The target is the UPF0235 protein E6H02_09830, from the Terrabacteria group, and the binder is an antibody Fv. The site spans an arginine-rich loop, neighboring strands and one face of a helix. All structures and binding effects described here are computed, and none has been measured.

Target sequence: MKLLTGRMRVSVHVTPRARRAGIDRVEHNRFRVAVTAPPREGLANKAVVELLAEYFHVPRSRVRIIRGQAGRRKIVEISE

Starting Fv: VH: QVQLQQSGAEVMKPGASVKISCKGTGYTSLFLAMEWVKQRPGHGLERIGEIIIALGRTNYNEKFRGKATFTADKSSKTAYMQLSSLTSEDSAVYYCARDDLRLRALLYWGQGTSVTVSS VL: DVLMTQTPLSLPVSLGDQASISCRSSQSLLGLFDNNFLEWYLQKPGQSPKLLIYKASNRASGVPDRFSGSGSGTDFTLKISRVEAEDLGVYYCFQSKTDQPTFGGGTKLEIK

Co-folded model of the target and the binder:
């Protein structure tokens, strides 16, 4: 699937400390992300960025958490 | 495209140790599990355990604790399994398999590494 | 540990037959997001295992639609509507719900 505008924003609900990591798409722009990393500062967010980069087949540098860095509900921007 | 390439066959003496590698290509995340699986000749599949390369976190089947040790190299995206104090019971094909983030299942498998322990 | 019991151990068939393989778990595999964390793998002679079915009933990409998975909780079935020569091998169920995922003992699909 192409990024139509060169930038796309998605909402993400994060479950930390999951036994198994994964991504479920709930709607076009809404995701549930399970990460194995603890909710310790930086580790869970790093995991979210890496998994979304793999999901969208883009480099990690194209994935940025723009809102909700401290919470489980995040807005993430993906750019071309 | 995810691909897993394992190291070649090993013929070992009892009591020795062997280290098997599994190098992944075609993925960016190291937060997904790499599983290790044993298959003795004429037997079924048996899970040994997993490593999450990004965290260095391991989870062993208790049967293999002390027998298998998992390590990894983040920069080369390579997982390793060391088997210690080899006996004939360790003669098997060993697979690595990587979890898929969408399916949450072992979609990608290495080709297997044969270990033969003989006197 | 979750015990995974497959039946039958060996399933001789003629090409074109329907085949059915059972897998029973010692505890429920219903987990995250109401998915059943039960998978089916096929290992053909001389090859690595290959994922056929995930979350009990979803075919992996490239798996023919003659393969179907069903069941929930503790009882699961893999069906092959018309067996072809390329389907021969050993079928394993696998639970991935718990901290210690486990394989079933395997079912060998072979020509009668």
């Amino acid at each position: 699937m192409k990024l139509l505008t060169g930038r796309m924003r998605v909402s993400v609900h994060v479950t930390p400390r999951a036994r198994r990591a994964g991504i479920d798409r709930v709607e076009h722009n809404r995701f549930r992300v399970a990460v194995t990393a603890p909710p310790r500062e930086g580790l869970a967010n790093k995991a979210v960025v890496e998994l979304l980069a793999e999901y969208f087949h883009v480099p990690r540098s194209r994935v940025r958490i723009i809102r909700g860095q401290a919470g489980r509900r995040k807005i993430v921007e993906i750019s071309e | 495209q995810v691909q897993l390439q394992q190291s070649g066959a090993e013929v070992m003496k009892p009591g020795a140790s062997v280290k098997i590698s599994c190098k992944g290509t075609g993925y960016t995340s190291l937060f997904l599990a790499m599983e290790w699986v044993k298959q003795r000749p004429g037997h079924g599949l048996e899970r040994i355990g997993e490593i999450i390369i990004a965290l260095g976190r391991t989870n062993y089947n208790e049967k293999f604790r002390g027998k298998a040790t998992f390590t990894a190299d983040k920069s080369s995206k390579t997982a390793y399994m060391q088997l210690s104090s080899l006996t004939s019971e360790d003669s098997a094909v060993y697979y690595c398999a990587r979890d898929d983030l969408r399916l949450r299942a072992l979609l990608y498998w290495g080709q297997g590494t044969s270990v033969t322990v003989s006197s | 540990d979750v015990l995974m019991t497959q039946t039958p151990l060996s399933l001789p068939v003629s090409l074109g037959d329907q085949a059915s393989i059972s897998c029973r778990s010692s505890q429920s595999l219903l987990g995250l997001f109401d998915n059943n964390f039960l998978e089916w793998y096929l290992q053909k002679p001389g090859q690595s295992p290959k994922l056929l079915i995930y979350k009990a009933s979803n075919r992996a990409s490239g798996v023919p639609d003659r393969f179907s998975g069903s069941g929930s909780g503790t009882d699961f079935t893999l069906k092959i509507s018309r067996v072809e020569a390329e389907d021969l091998g050993v079928y394993y169920c696998f639970q991935s719900k718990t901290d210690q995922p486990t394989f079933g003992g395997g079912t060998k699909l072979e020509i009668k």

Numbering runs sequentially along each chain and follows no antibody scheme. In the starting model, heavy-chain CDR-H1 lies along the target helix from K46 to E54, CDR-H2 covers target T36 and A37, and CDR-H3 reaches from target R20 across I23 to Y55. The light chain meets target R19, R20, D24 and R32. Each trial mutates the parent, meaning the best design so far.

## Trial 1: heavy-chain 104

Heavy-chain R104->M, in CDR-H3, is expected to enhance affinity and is carried forward. The arginine's salt bridge to target D24 goes, but methionine keeps the backbone hydrogen bond to target R20 and the contact with G22, and adds packing against R20. That extra packing, without a positive charge beside the target arginine, probably outweighs the lost bridge.

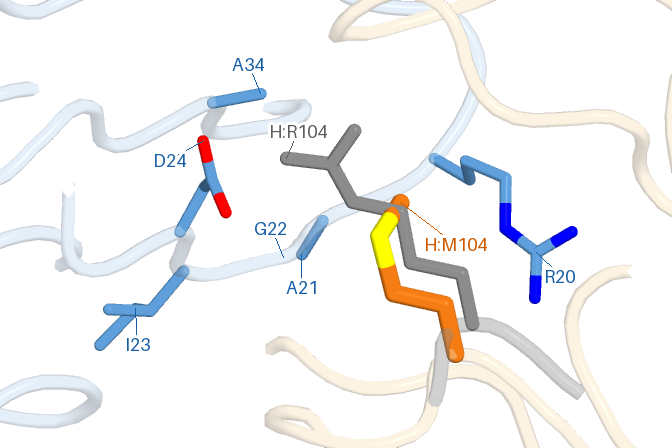
Heavy-chain R104->M, with the old side chain in gray, the new one in orange, and target R20 through D24 and A34 in blue. Throughout, dashed lines are the polar contacts of just the one model drawn; some don't hold up in repeat predictions, and the text doesn't count them.

## Trial 2: heavy-chain 55

Heavy-chain L55->N, in CDR-H2, is computed to be unfavorable, so the parent stays. Leucine rests on target T36 and A37, whereas asparagine finds no lasting contact. A shorter, polar side chain seems poorly suited to covering these small residues.

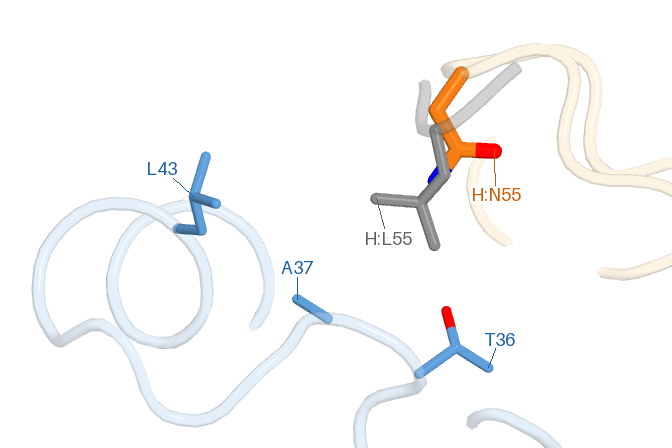
Heavy-chain L55->N with target T36, A37 and L43.

## Trial 3: light-chain 98

Light-chain T98->D, in CDR-L3, is computed to be roughly neutral and is not kept. Both residues hydrogen-bond to target R19 through their backbone, which may explain the indifference. The new carboxylate forms no salt bridge with that arginine.

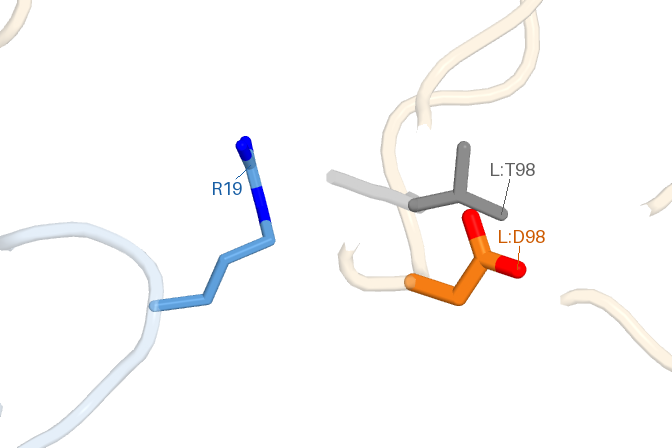
Light-chain T98->D with target R19.

## Trial 4: heavy-chain 105

Heavy-chain A105->R, in CDR-H3, is expected to hurt and is dropped. Alanine only grazes target R20, while arginine presses a like charge against it. Heavy-chain M104 and light-chain S96 both lose backbone hydrogen bonds to R20, suggesting that the added charge or bulk disturbs its surroundings.

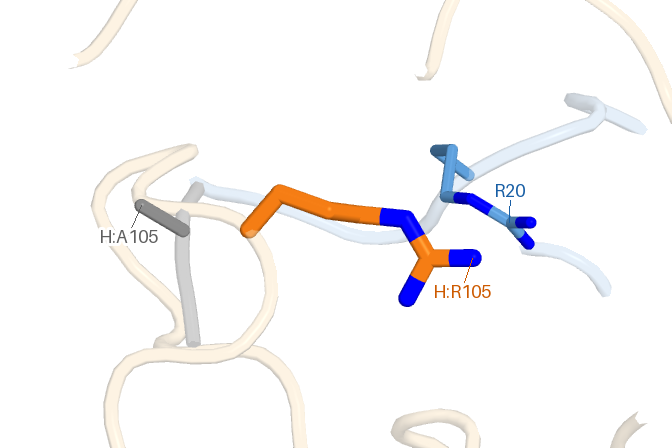
Heavy-chain A105->R with target R20.

## Trial 5: heavy-chain 102 and light-chain 97

Together, heavy-chain R102->D in CDR-H3 and light-chain K97->Y in CDR-L3 underperform in silico, and neither is kept. Aspartate still touches target Y55 but lacks the arginine's hydrogen bond to its backbone. Light-chain 97 only brushes target R19, before and after. The lost bond is a plausible cause, though the two mutations cannot be separated.

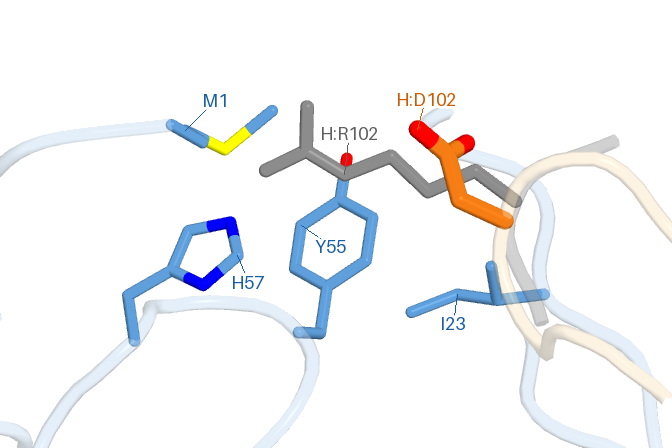
Heavy-chain R102->D with target M1, I23, Y55 and H57.

## Trial 6: heavy-chain 32 and 104

Heavy-chain L32->R in CDR-H1, combined with heavy-chain M104->E, is expected to reduce affinity sharply, so the parent stands. Arginine trades the leucine's packing on target L51 for a salt bridge to target E54, while heavy-chain R98 loses its own bridge to that glutamate. At 104, the backbone bond to target R20 survives, but the packing on R20 and G22 does not. Both mutations exchange nonpolar contact for charge, and either could be responsible.

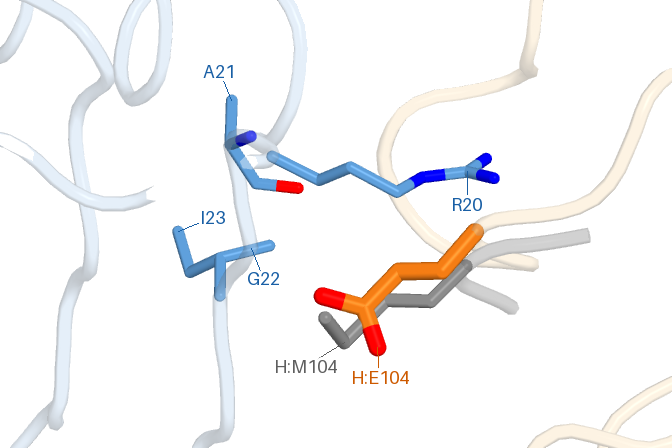
Heavy-chain M104->E with target R20, A21, G22 and I23.

## Trial 7: heavy-chain 101

Heavy-chain L101->K, in CDR-H3, is computed to be strongly unfavorable and is discarded. Leucine sits among target I23, E54 and Y55. Lysine gains a salt bridge to E54 but leaves Y55, and heavy-chain R102 loses its hydrogen bond to the Y55 backbone. The bridge probably cannot repay the cost of placing a charge in largely hydrophobic surroundings.

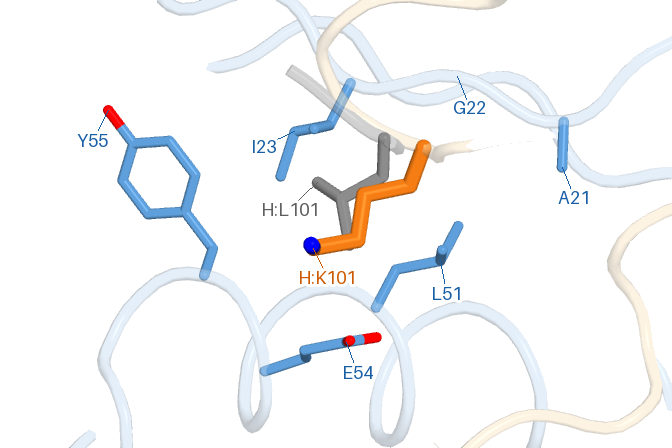
Heavy-chain L101->K with target I23, L51, E54 and Y55.

## Trial 8: light-chain 96

Light-chain S96->L, in CDR-L3, performs about like the parent in silico and is not adopted. Serine's hydrogen bonds to target R20 give way to packing on that residue and a backbone bond to target R19. Heavy-chain M104 also stops packing against R20, and the gains and losses appear to cancel.

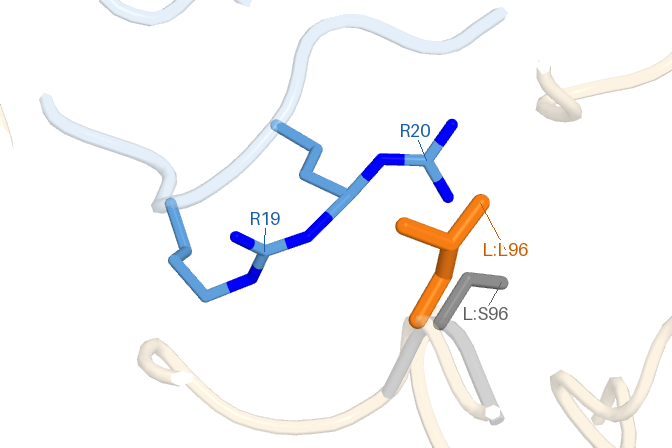
Light-chain S96->L with target R19 and R20.

## Trial 9: heavy-chain 27 and 31

The CDR-H1 pair of heavy-chain Y27->K and F31->V is expected to reduce affinity and is set aside. Tyrosine lies against target E54 and H57, whereas lysine scarcely reaches H57 and V58. Phenylalanine covers target K46, A47 and E50, while the smaller valine meets E50 and L51. Losing aromatic surface along the helix likely matters, although neither ring is tested alone.

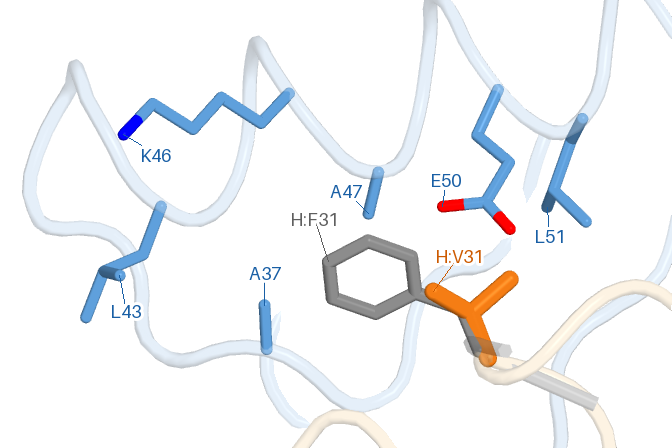
Heavy-chain F31->V with target A37, K46, A47, E50 and L51.

## Trial 10: heavy-chain 55

Heavy-chain L55->I is expected to leave affinity about unchanged, and leucine stays. Isoleucine covers target T36 and A37 just as leucine does. Taken with the asparagine result, this suggests that the position needs hydrophobic contact but tolerates different branching.

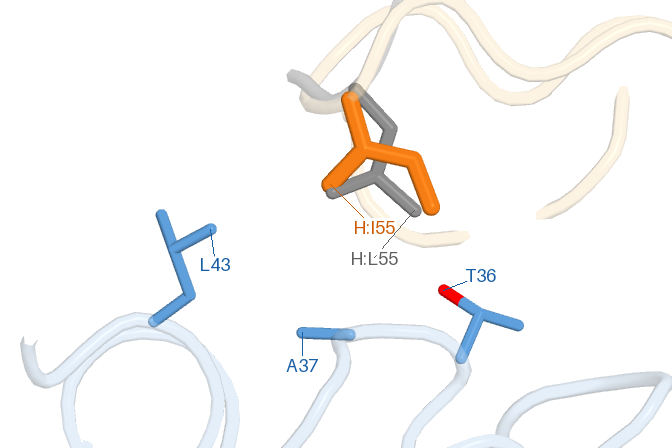
Heavy-chain L55->I with target T36, A37 and L43.

## Trial 11: heavy-chain 100 and light-chain 37

Heavy-chain D100->N in CDR-H3, with light-chain F37->Q in CDR-L1, is computed to be favorable, and both enter the parent. Neither residue at heavy-chain 100 holds a steady target contact, and glutamine gives up most of the phenylalanine's contact with target R20. Nearby, heavy-chain L101 gains packing on target A21 and G22 but loses its backbone bond to I23, and heavy-chain R98 loses its bridge to target E54. These contacts do not readily explain the gain, and neither mutation can take the credit alone.

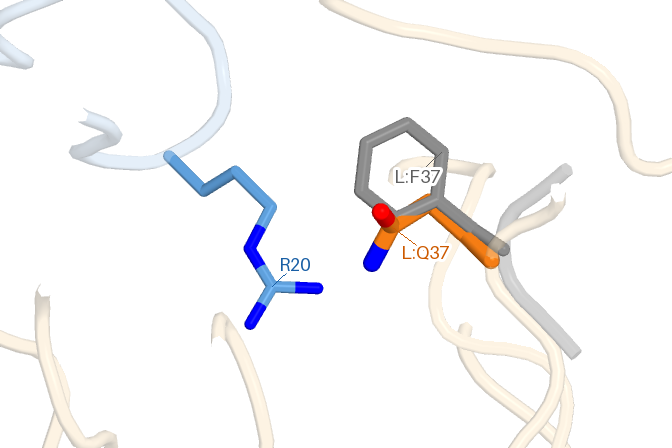
Light-chain F37->Q with target R20.

## Trial 12: heavy-chain 101 and 104

Heavy-chain L101->V with heavy-chain M104->G is computed to be about neutral, leaving the parent as it is. Valine keeps target I23, L51 and Y55, gives up A21 and G22, and adds E54, while the heavy-chain R98 salt bridge returns. Glycine retains the backbone bond to target R20 but has no side chain to lay against R20 and G22. The two effects could each be small, or they could offset one another.

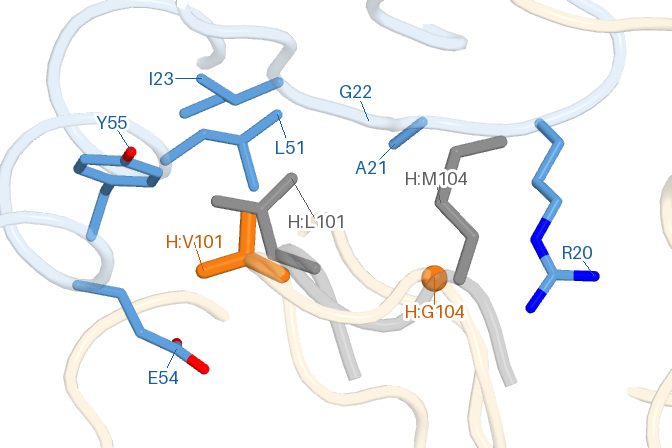
Heavy-chain L101->V and M104->G with target R20 through I23, L51, E54 and Y55.

## Trial 13: heavy-chain 101

Heavy-chain L101->V on its own outperforms the parent in silico and is carried forward. Valine contacts target G22, I23, L51, E54 and Y55, and restores the main-chain hydrogen bond with I23. Heavy-chain L32 takes over the contact with target A21, and heavy-chain R98 again bridges to target E54. The compact, beta-branched side chain may let the backbone settle against the target strand. Comparison with trial 12 also implies that glycine at heavy-chain 104 cancels this benefit, which supports a role for the methionine's packing.

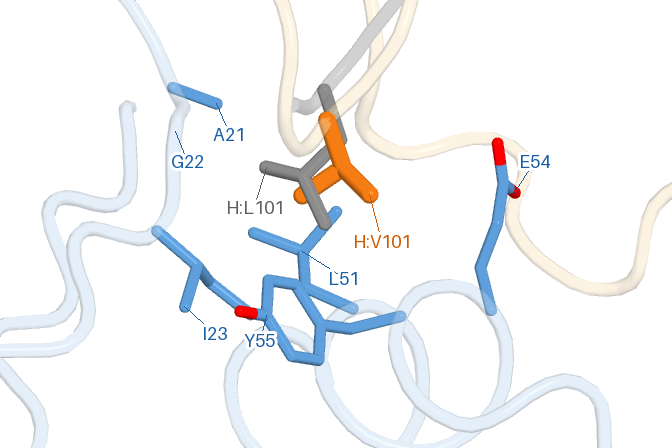
Heavy-chain L101->V with target A21, G22, I23, L51, E54 and Y55.

## Trial 14: heavy-chain 33 and light-chain 33

Heavy-chain A33->L in CDR-H1, with light-chain F33->W in CDR-L1, is expected neither to help nor to hurt, and the pair is not kept. Leucine reaches target R20, where alanine has no steady contact. Tryptophan covers target I23, D24 and R32 through A34, as phenylalanine does, but misses G22, and light-chain L32 loses target A34. The added bulk seems merely to redistribute contacts.

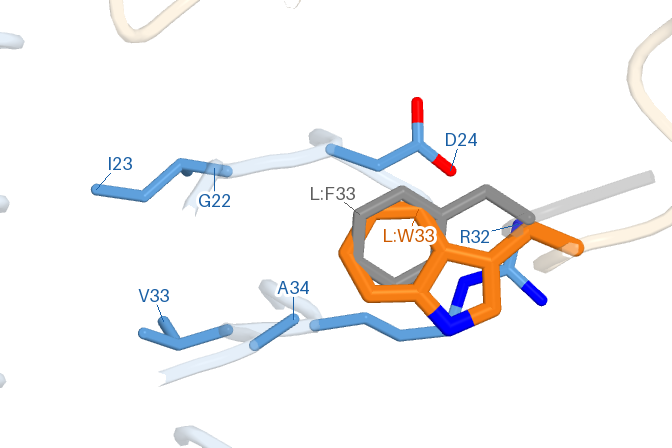
Light-chain F33->W with target G22 through D24 and R32 through A34.

## Trial 15: heavy-chain 101

Heavy-chain V101->K underperforms by a wide margin in silico, so valine remains. Lysine preserves the backbone bond with target I23 and all the packing except that on G22. It also bridges to target E54, but heavy-chain R98 loses its bridge there. As in trial 7, the likely penalty is a partly buried charge in a hydrophobic pocket.

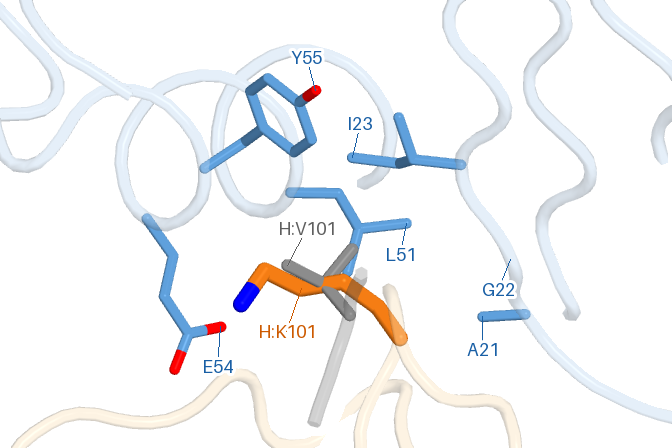
Heavy-chain V101->K with target G22, I23, L51, E54 and Y55.

## The resulting design

The best design carries heavy-chain D100->N, L101->V and R104->M, plus light-chain F37->Q. It far outperforms the starting Fv in silico, and its interface is predicted with confidence.

Final Fv: VH: QVQLQQSGAEVMKPGASVKISCKGTGYTSLFLAMEWVKQRPGHGLERIGEIIIALGRTNYNEKFRGKATFTADKSSKTAYMQLSSLTSEDSAVYYCARDNVRLMALLYWGQGTSVTVSS VL: DVLMTQTPLSLPVSLGDQASISCRSSQSLLGLFDNNQLEWYLQKPGQSPKLLIYKASNRASGVPDRFSGSGSGTDFTLKISRVEAEDLGVYYCFQSKTDQPTFGGGTKLEIK

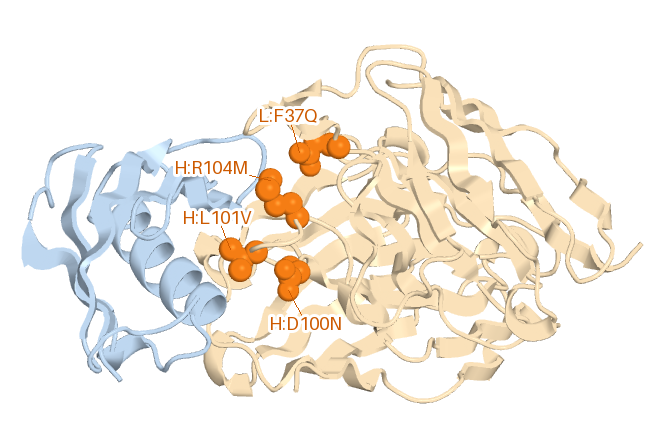
The whole final complex, with the target in pale blue, the binder in pale orange, and side chains that differ from the start as orange spheres.

## What this target wants

The predictions favor nonpolar side chains at two CDR-H3 positions. Heavy-chain 101 does best as valine, tucked among target I23, L51 and Y55 with its backbone bonded to I23, and heavy-chain 104 does best as methionine against target R20 and G22. Around them, the models favor leucine or isoleucine at heavy-chain 55, over target T36 and A37. Paired mutations give more tentative support to aromatics at heavy-chain 27 and 31, leucine at heavy-chain 32, arginine at heavy-chain 102, and heavy-chain N100 together with light-chain Q37. Either phenylalanine or tryptophan at light-chain 33 can cover the target strands.

The best model retains polar anchors as well: heavy-chain D99 and light-chain S96 hold target R20, and heavy-chain R98 pairs with target E54. The predictions argue against lysine at heavy-chain 101, arginine at heavy-chain 105 and asparagine at heavy-chain 55. They also disfavor replacing a hydrophobic residue with another cation for target E54, since every variant that does so fares much worse despite its new salt bridge.